We begin with a nanobody of 121 residues, sitting against a CGGC domain-containing protein from Desulfatibacillum. The target sequence may be just one domain of that protein.

Here is the target: MEKIGIIRCEKNETTCPLVGCIKPIAGKAQAYKDYEDPQLMGVFTCRCPGDNVVELAGIMKKKGIEFIHFPTCLFSTKTEDGWASEPGGFCGKLPELMKAVHEATGLPVVAGTGHLPKGHIVEVVK

And here is the starting nanobody: QVQLQESGGGLVQAGGSLRLSCAASRSIFHVNIVNWYRQPPGMQRELVATIDSYDRTNYADSVKGRFTISRDRARNTVYLQMNSLKPEDTGVYYCNAKVNRVRSDTPLDYWGQGTQVTVSS

In silico complex, binder last:
Amino acid sequence: MEKIGIIRCEKNETTCPLVGCIKPIAGKAQAYKDYEDPQLMGVFTCRCPGDNVVELAGIMKKKGIEFIHFPTCLFSTKTEDGWASEPGGFCGKLPELMKAVHEATGLPVVAGTGHLPKGHIVEVVK
Amino acid sequence: QVQLQESGGGLVQAGGSLRLSCAASRSIFHVNIVNWYRQPPGMQRELVATIDSYDRTNYADSVKGRFTISRDRARNTVYLQMNSLKPEDTGVYYCNAKVNRVRSDTPLDYWGQGTQVTVSS
């Protein structure tokens, strides 16, 4: 059983209920396809530019979370043809945030949840 | 599938400079490890430069101070700037990416087809 945390972004907090990020966990789909039995154990909101992220990710680690995911919309955008990596998503700091979380927790930090662009290779800091 | 394509090789006189590029067909250069290798004529492939997940760099002793590896995340491209070239730098230069996997401790290896660099005396 893989214990998963999600760090969502405040920028779409009022418009996105995370169904696209969470629903694929049950089906072991999208960014979760290589897990045996993924279980969502926690979610928190990154307050841009992310001053709260290291402390809360540390709490996730202490509470037994084993993998931390950032949503796909941080690095991709929805187009008429589906989700695409060009021109990118709404988080310009995603690589830096992923590295900071990994340094603080030692956990694998995964860029992606649902709605991965077709053919997308999931990036992981570990 | 990820394809890596090197470019920027060619013939240059000793003391000259070249800039090699490695472009990936998928967005994989944000946090993954990228290496440059070279294969001199009649010799085995050798590691030249590395850039890791944290943009830390490492170089073979034979190229320190002359070569610089860098990454442009927006263009999904890694570069090798080669200065003060010597005839012994002649060889085929290969780009290699080590892409982390979520569940495995062994990263996937991707290789380009190589670009020829020839340094004349």
């Amino acid at each position: 059983m893989e214990k998963i945390g999600i760090i969502r972004c405040e920028k779409n907090e009022t418009t996105c209920p995370l169904v696209g990020c969470i629903k694929p966990i049950a089906g072991k789909a999208q960014a979760y396809k290589d897990y045996e039995d993924p279980q969502l154990m926690g979610v928190f909101t990154c307050r841009c530019p992310g001053d709260n992220v290291v402390e809360l990710a540390g709490i996730m680690k202490k509470k037994g979370i084993e993998f931390i995911h950032f949503p796909t919309c941080l690095f991709s955008t929805k187009t008429e043809d589906g989700w695409a990596s060009e021109p990118g998503g709404f988080c310009g700091k995603l690589p830096e945030l992923m590295k900071a979380v990994h340094e603080a927790t030692g956990l694998p930090v995964v860029a992606g949840t649902g709605h991965l662009p077709k053919g997308h290779i999931v990036e992981v800091v570990k | 599938q990820v394809q890596l394509q090197e470019s920027g090789g060619g013939l240059v006189q000793a003391g000259g400079s070249l800039r090699l590029s490695c472009a990936a067909s998928r967005s994989i250069f944000h946090v993954n490890i990228v290496n440059w290798y070279r294969q001199p004529p009649g010799m085995q492939r050798e590691l030249v430069a590395t850039i890791d997940s944290y943009d830390r760099t490492n170089y073979a002793d034979s190229v320190k101070g002359r070569f610089t590896i860098s990454r442009d995340r927006a263009r999904n491209t890694v570069y090798l700037q080669m200065n003060s070239l010597k005839p012994e730098d002649t060889g085929v230069y290969y780009c290699n990416a080590k892409v982390n996997r979520v569940r495995s401790d062994t990263p996937l290896d991707y290789w380009g087809q190589g670009t020829q660099v020839t340094v004349s005396s």

Residues are numbered sequentially along each chain, with no antibody numbering scheme. Every structure and binding outcome we discuss is computed, not measured.

The nanobody lies along the target's C-terminal stretch. In its CDR1, H30, V31 and N32 hydrogen-bond to the target's E123, while R26 and I28, along with framework V2, rest on the target's I121. In CDR3, N100 bonds to the backbone of the target's V124, and the backbones of R101, V102 and S104 hold its last residue, K126. The binder's V102 also nestles among the target's Y35, F67 and V110, and its R103 forms a salt bridge with E2. From CDR2, Y54 leans on the target's helix at K99, H102 and E103.

Each new design is compared with the best so far, which we'll call the working design.

## Design 1: R101D

We edit CDR3 with R101D, and the design scores below the working design. The arginine holds the target's K126 through its backbone, and with aspartate the complex can no longer be placed reliably. Reversing the charge may be unwelcome near a target surface that carries acidic residues such as D34, but that is an inference. We keep R101.

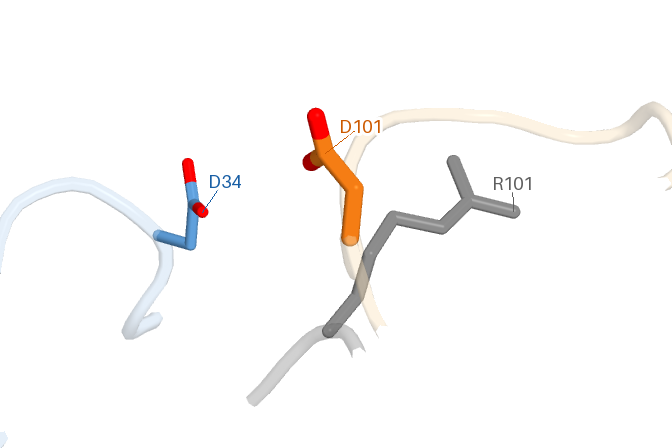
R101D near the target's D34, with the variant laid onto the earlier pose; in close-ups the old side chain is gray, the new one orange and target residues blue. Throughout, dashed lines are the polar contacts of just the one model drawn; the discussion ignores those that don't recur across predictions.

## Design 2: S104T

With S104T, also in CDR3, predicted affinity falls. The serine's backbone bonds to the target's K126, while the threonine version has no dependable pose. Threonine adds only a methyl group, but branching next to the backbone could disturb the loop's shape. The serine stays.

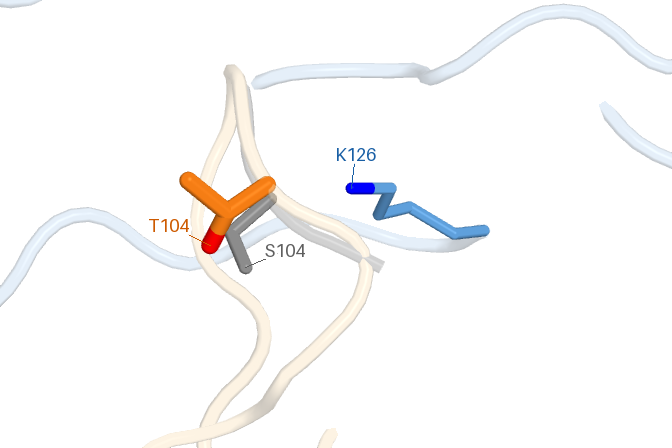
S104T beside the target's K126.

## Design 3: F29P and D105Y

This design pairs F29P in CDR1 with D105Y in CDR3, and it is predicted to bind worse. The original residues only graze the target, F29 at E123 and D105 at K126, and the new binding geometry is uncertain. Proline restricts a backbone and tyrosine replaces a charge with a bulky ring, so either could be responsible. Neither is carried forward.

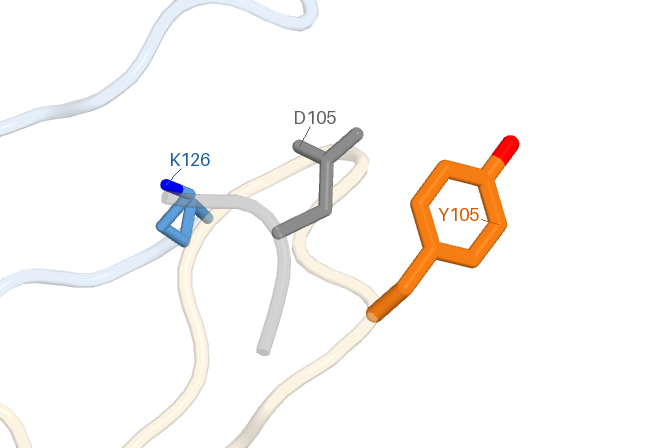
D105Y and the target's K126, with the variant laid onto the earlier pose.

## Design 4: V102W

Next comes V102W in CDR3, and the modelled interface deteriorates. Valine fits against the target's Y35, F67 and V110 while its backbone bonds to K126. Tryptophan yields no trustworthy arrangement. It is hydrophobic too, so the likely trouble is that its double ring is too large for this spot. We retain valine.

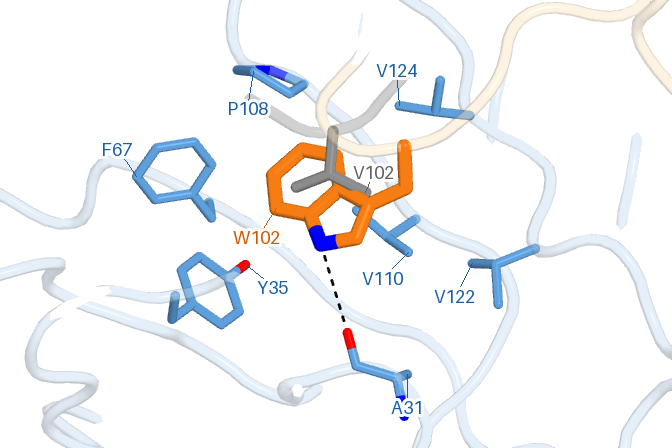
V102W among target residues including Y35, F67, V110 and V124.

## Design 5: V99F

V99F, near the start of CDR3, scores below the working design. The binder's valine just brushes the target's I121, and phenylalanine leaves the docking in doubt. So faint a contact does little to explain the result, though a ring might crowd the nanobody's own loops. The working design is still the starting one.

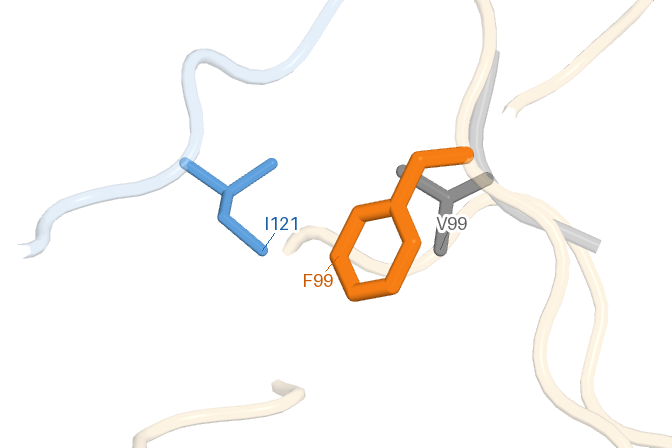
V99F next to the target's I121.

## Design 6: H30L

In CDR1 we try H30L, and predicted affinity rises sharply. Histidine touches the target's P95 and E123, bonding to E123 through both side chain and backbone. Leucine gives up the side-chain bond, keeps the backbone one, and settles against L94 and P95.

The neighbors respond as well. The binder's N32 gains a backbone bond and closer contact with E123, its V102 reaches the target's V124, and its R73 no longer sits close to the like-charged K99. A plausible reading is that this nonpolar patch on the helix suits a hydrophobic side chain better than a polar one. H30L enters the working design.

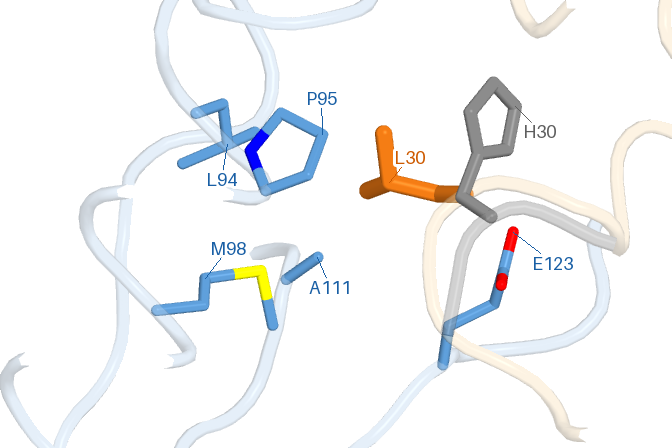
H30L with the target's L94, P95, M98, A111 and E123.

## Design 7: R26P and Y54M

Combining R26P in CDR1 with Y54M in CDR2 gives a design that is predicted to bind better. The arginine rests on the target's G119 and bonds to its backbone, whereas proline only skims G119 and I121. Methionine lies against the target's K99 and E103, just as tyrosine does, and the binder's L30 loses touch with L94.

These contacts don't account for the gain. Proline may stiffen CDR1, or flexible methionine may fit the helix more comfortably, but we can't credit either alone. Both edits are carried forward.

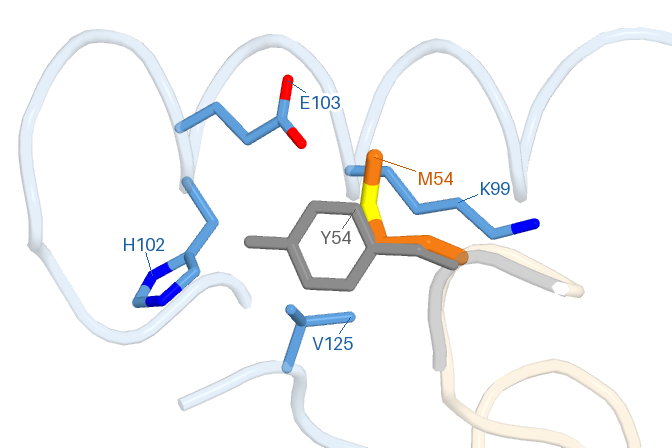
Y54M against the target's K99, H102, E103 and V125.

## Design 8: F29L

With F29L in CDR1, the modelled interface deteriorates. Phenylalanine hardly meets the target's E123, and leucine actually shows a backbone hydrogen bond to it, so the contacts offer no explanation. The ring may help support the loop from within the nanobody. We keep F29.

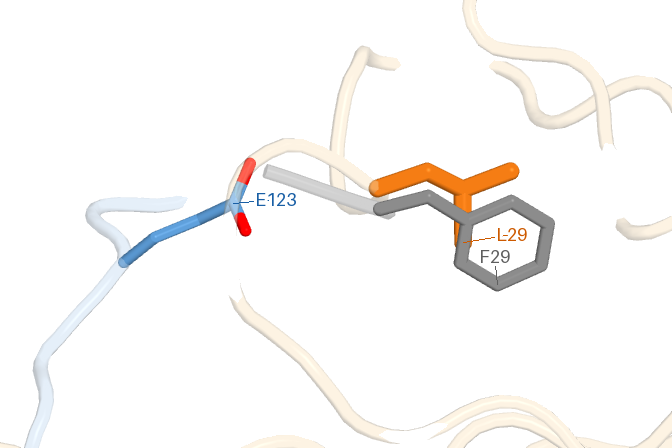
F29L beside the target's E123.

## Design 9: M54I

Now M54I, in CDR2, and the design scores far above the working design. Methionine contacts the target's K99 and E103. Isoleucine keeps K99 but shifts along the helix to P95 and E96. Meanwhile the binder's P26 gains contact with I121 and its framework A74 with P87, while its L30 leaves P95 and now lies against the target's F75.

Changes this widespread suggest that a compact, branched side chain lets the whole nanobody seat itself a little differently. The working design now carries R26P, H30L and isoleucine at 54.

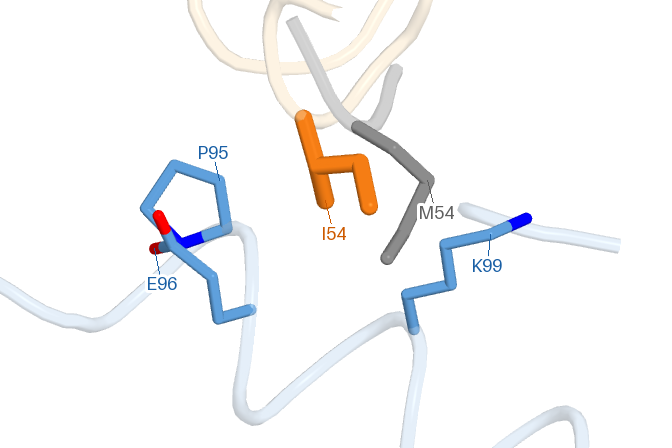
M54I with the target's P95, E96 and K99, the old binder laid onto the new pose.

## Design 10: L30W

L30W in CDR1 is predicted to bind far worse. Leucine reaches the target's F75, while tryptophan lies on P95 and M98 instead. The backbone bond from position 30 to E123 survives, but the one from the binder's N32 is lost. Tryptophan is probably too bulky to reach toward F75 without displacing the loop. Leucine stays.

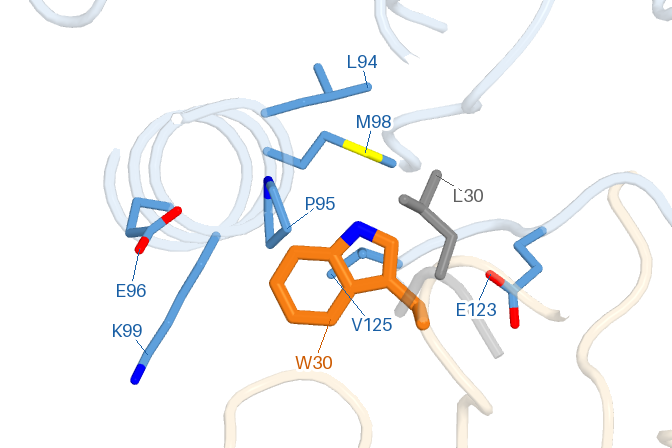
L30W among target residues including L94, P95, M98 and E123.

## Design 11: N100Q

N100Q in CDR3 leaves predicted affinity about the same. Asparagine bonds to the backbone of the target's V124 and touches V124 and K126. The longer glutamine keeps only the contact with V124.

CDR1 rearranges too. Its S27 gains hydrogen bonds to the target's H120 and the backbone of I121, while P26 and I28 leave I121, and F29 loses a backbone bond to E123 that it has in the working design. Gains and losses may simply cancel, and we keep asparagine.

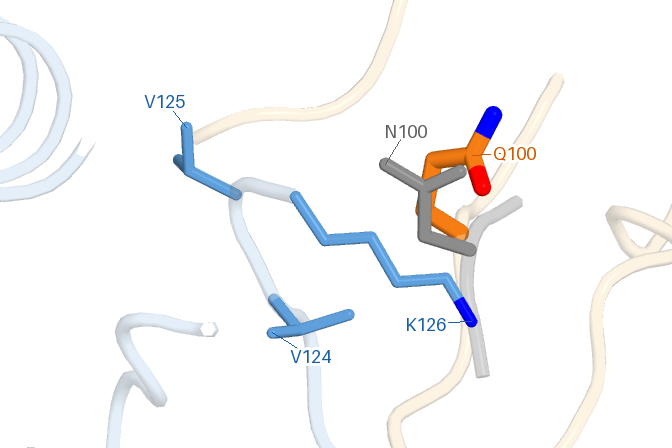
N100Q alongside the target's V124, V125 and K126.

## Design 12: N100R

At the same position, N100R scores level with the working design. Arginine touches the target's K126 but gives up both the contact and the hydrogen bond with V124. Two substitutions have now dropped that bond at no evident cost, which suggests it is dispensable. With nothing gained, N100 remains.

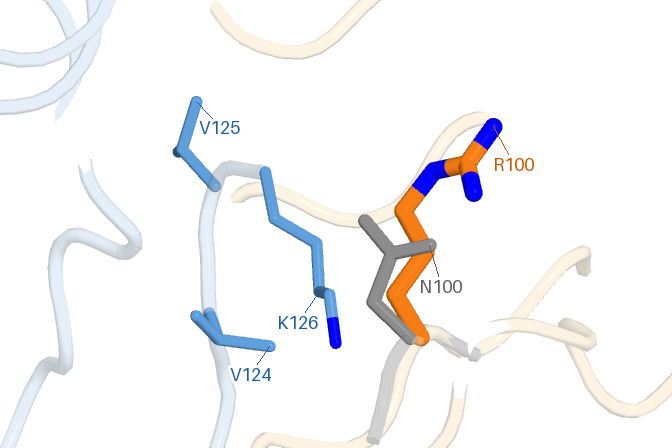
N100R alongside the target's V124, V125 and K126.

## Design 13: R101L

The modelled interface holds steady with R101L in CDR3. Leucine makes the same backbone bond to the target's K126 as arginine, and elsewhere the binder's P26 slips off G119. The positive charge seems unnecessary here. Aspartate's earlier result may therefore reflect its negative charge, although it was tried in a different background. We stay with arginine.

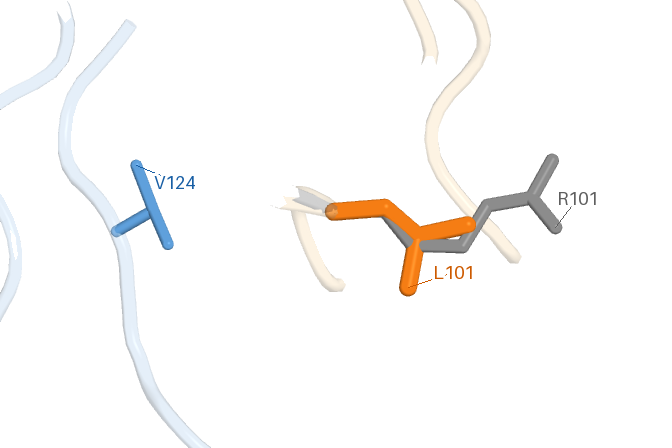
R101L near the target's V124.

## Design 14: I54F

Back in CDR2, I54F makes predicted affinity fall steeply. Isoleucine touches the target's P95, E96 and K99, whereas phenylalanine lies on K99, E103 and V125. The binder's L30 trades F75 for P95, and its P26 loses both G119 and I121.

This resembles the arrangement with tyrosine or methionine, which also reach E103. It seems that the longer side chains favor that seating, and that hydrophobicity alone is not enough. Isoleucine stays.

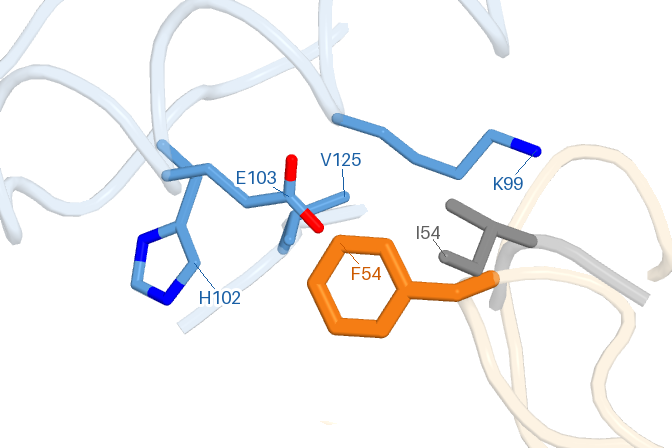
I54F with the target's K99, H102, E103 and V125, the old binder laid onto the new pose.

## Design 15: V31S and S53V

V31S in CDR1, together with S53V in CDR2, scores below the working design. The binder's V31 fills the space among the target's P95, M98, E123 and V125, and serine keeps only the backbone bond to E123. At 53, serine lightly brushes P95 and K99, while valine rests on V125. The binder's L30 gains P95, but I54 loses it, and F29 loses its backbone bond to E123.

Removing valine's nonpolar bulk between helix and strand is a plausible cause, though the two edits can't be separated. We keep neither.

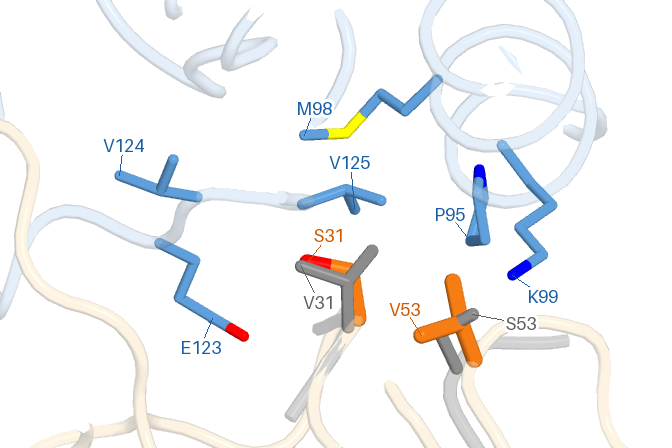
V31S and S53V among the target's P95, M98, K99, E123, V124 and V125.

## Design 16: L30F

L30F in CDR1 is predicted to bind about as well as the working design. Phenylalanine retains leucine's contact with the target's F75 and its backbone bond to E123, and adds L94, P95 and A111. The site appears to accept a single ring, unlike tryptophan's double one, but the added contacts bring no clear advantage. We keep leucine.

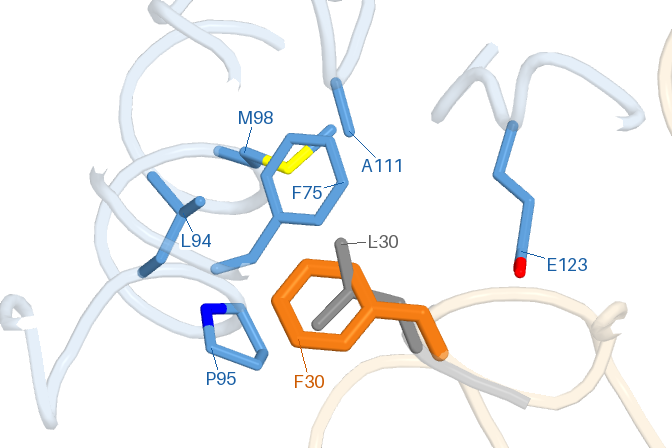
L30F among the target's F75, L94, P95, M98, A111 and E123.

## Design 17: I28L

With I28L in CDR1, predicted affinity is essentially unchanged. Both side chains rest on the target's I121, as we might expect of similarly sized hydrophobic residues. Over in CDR3, V102 loses its backbone bond to K126 without apparent penalty. I28 stays.

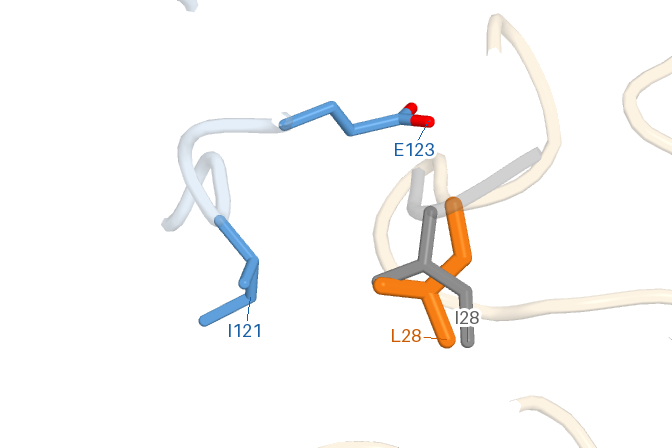
I28L with the target's I121 and E123.

## The overall best design

That leaves design 9 as the best, with R26P, H30L and Y54I relative to the start. It is predicted to bind far better than the starting nanobody, and its interface is modelled with confidence.

Its sequence is: QVQLQESGGGLVQAGGSLRLSCAASPSIFLVNIVNWYRQPPGMQRELVATIDSIDRTNYADSVKGRFTISRDRARNTVYLQMNSLKPEDTGVYYCNAKVNRVRSDTPLDYWGQGTQVTVSS

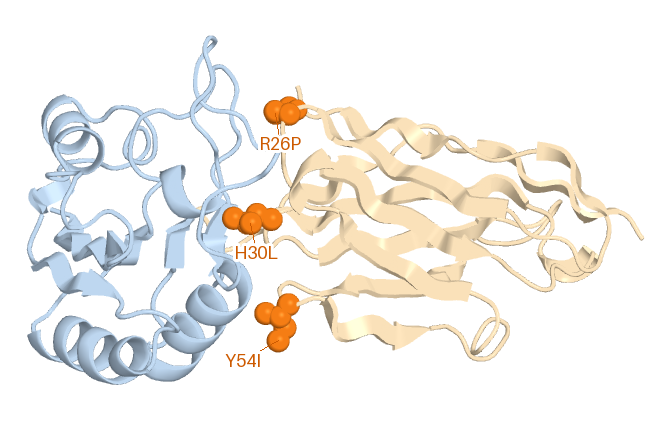
The whole final complex, with the target pale blue, the binder pale orange and the side chains that differ from the start as orange spheres.

So what does this target want? The predictions favor a binder that follows its C-terminal stretch with backbone hydrogen bonds, from binder residues 29 to 32 onto E123 and from 101, 102 and 104 onto K126. Around that, they favor hydrophobic side chains of the proper size: leucine or phenylalanine at 30, facing the target's F75, and compact isoleucine at 54, against P95, E96 and K99. They also favor keeping valine at 102, against Y35, F67 and V110, and probably at 31, between helix and strand.

The binder's P26 is supported only as part of a paired edit, and the salt bridge from its R103 to the target's E2 is retained but untested. There is room for leucine at 28, glutamine or arginine at 100, and leucine at 101.

The predictions argue most strongly against tryptophan at 30 and phenylalanine at 54. They also disfavor leucine at 29 and, in the starting background, phenylalanine at 99, aspartate at 101, tryptophan at 102 and threonine at 104. On this surface, the modelled gains seem to come from side chains that fit the space, and added bulk brings no predicted benefit.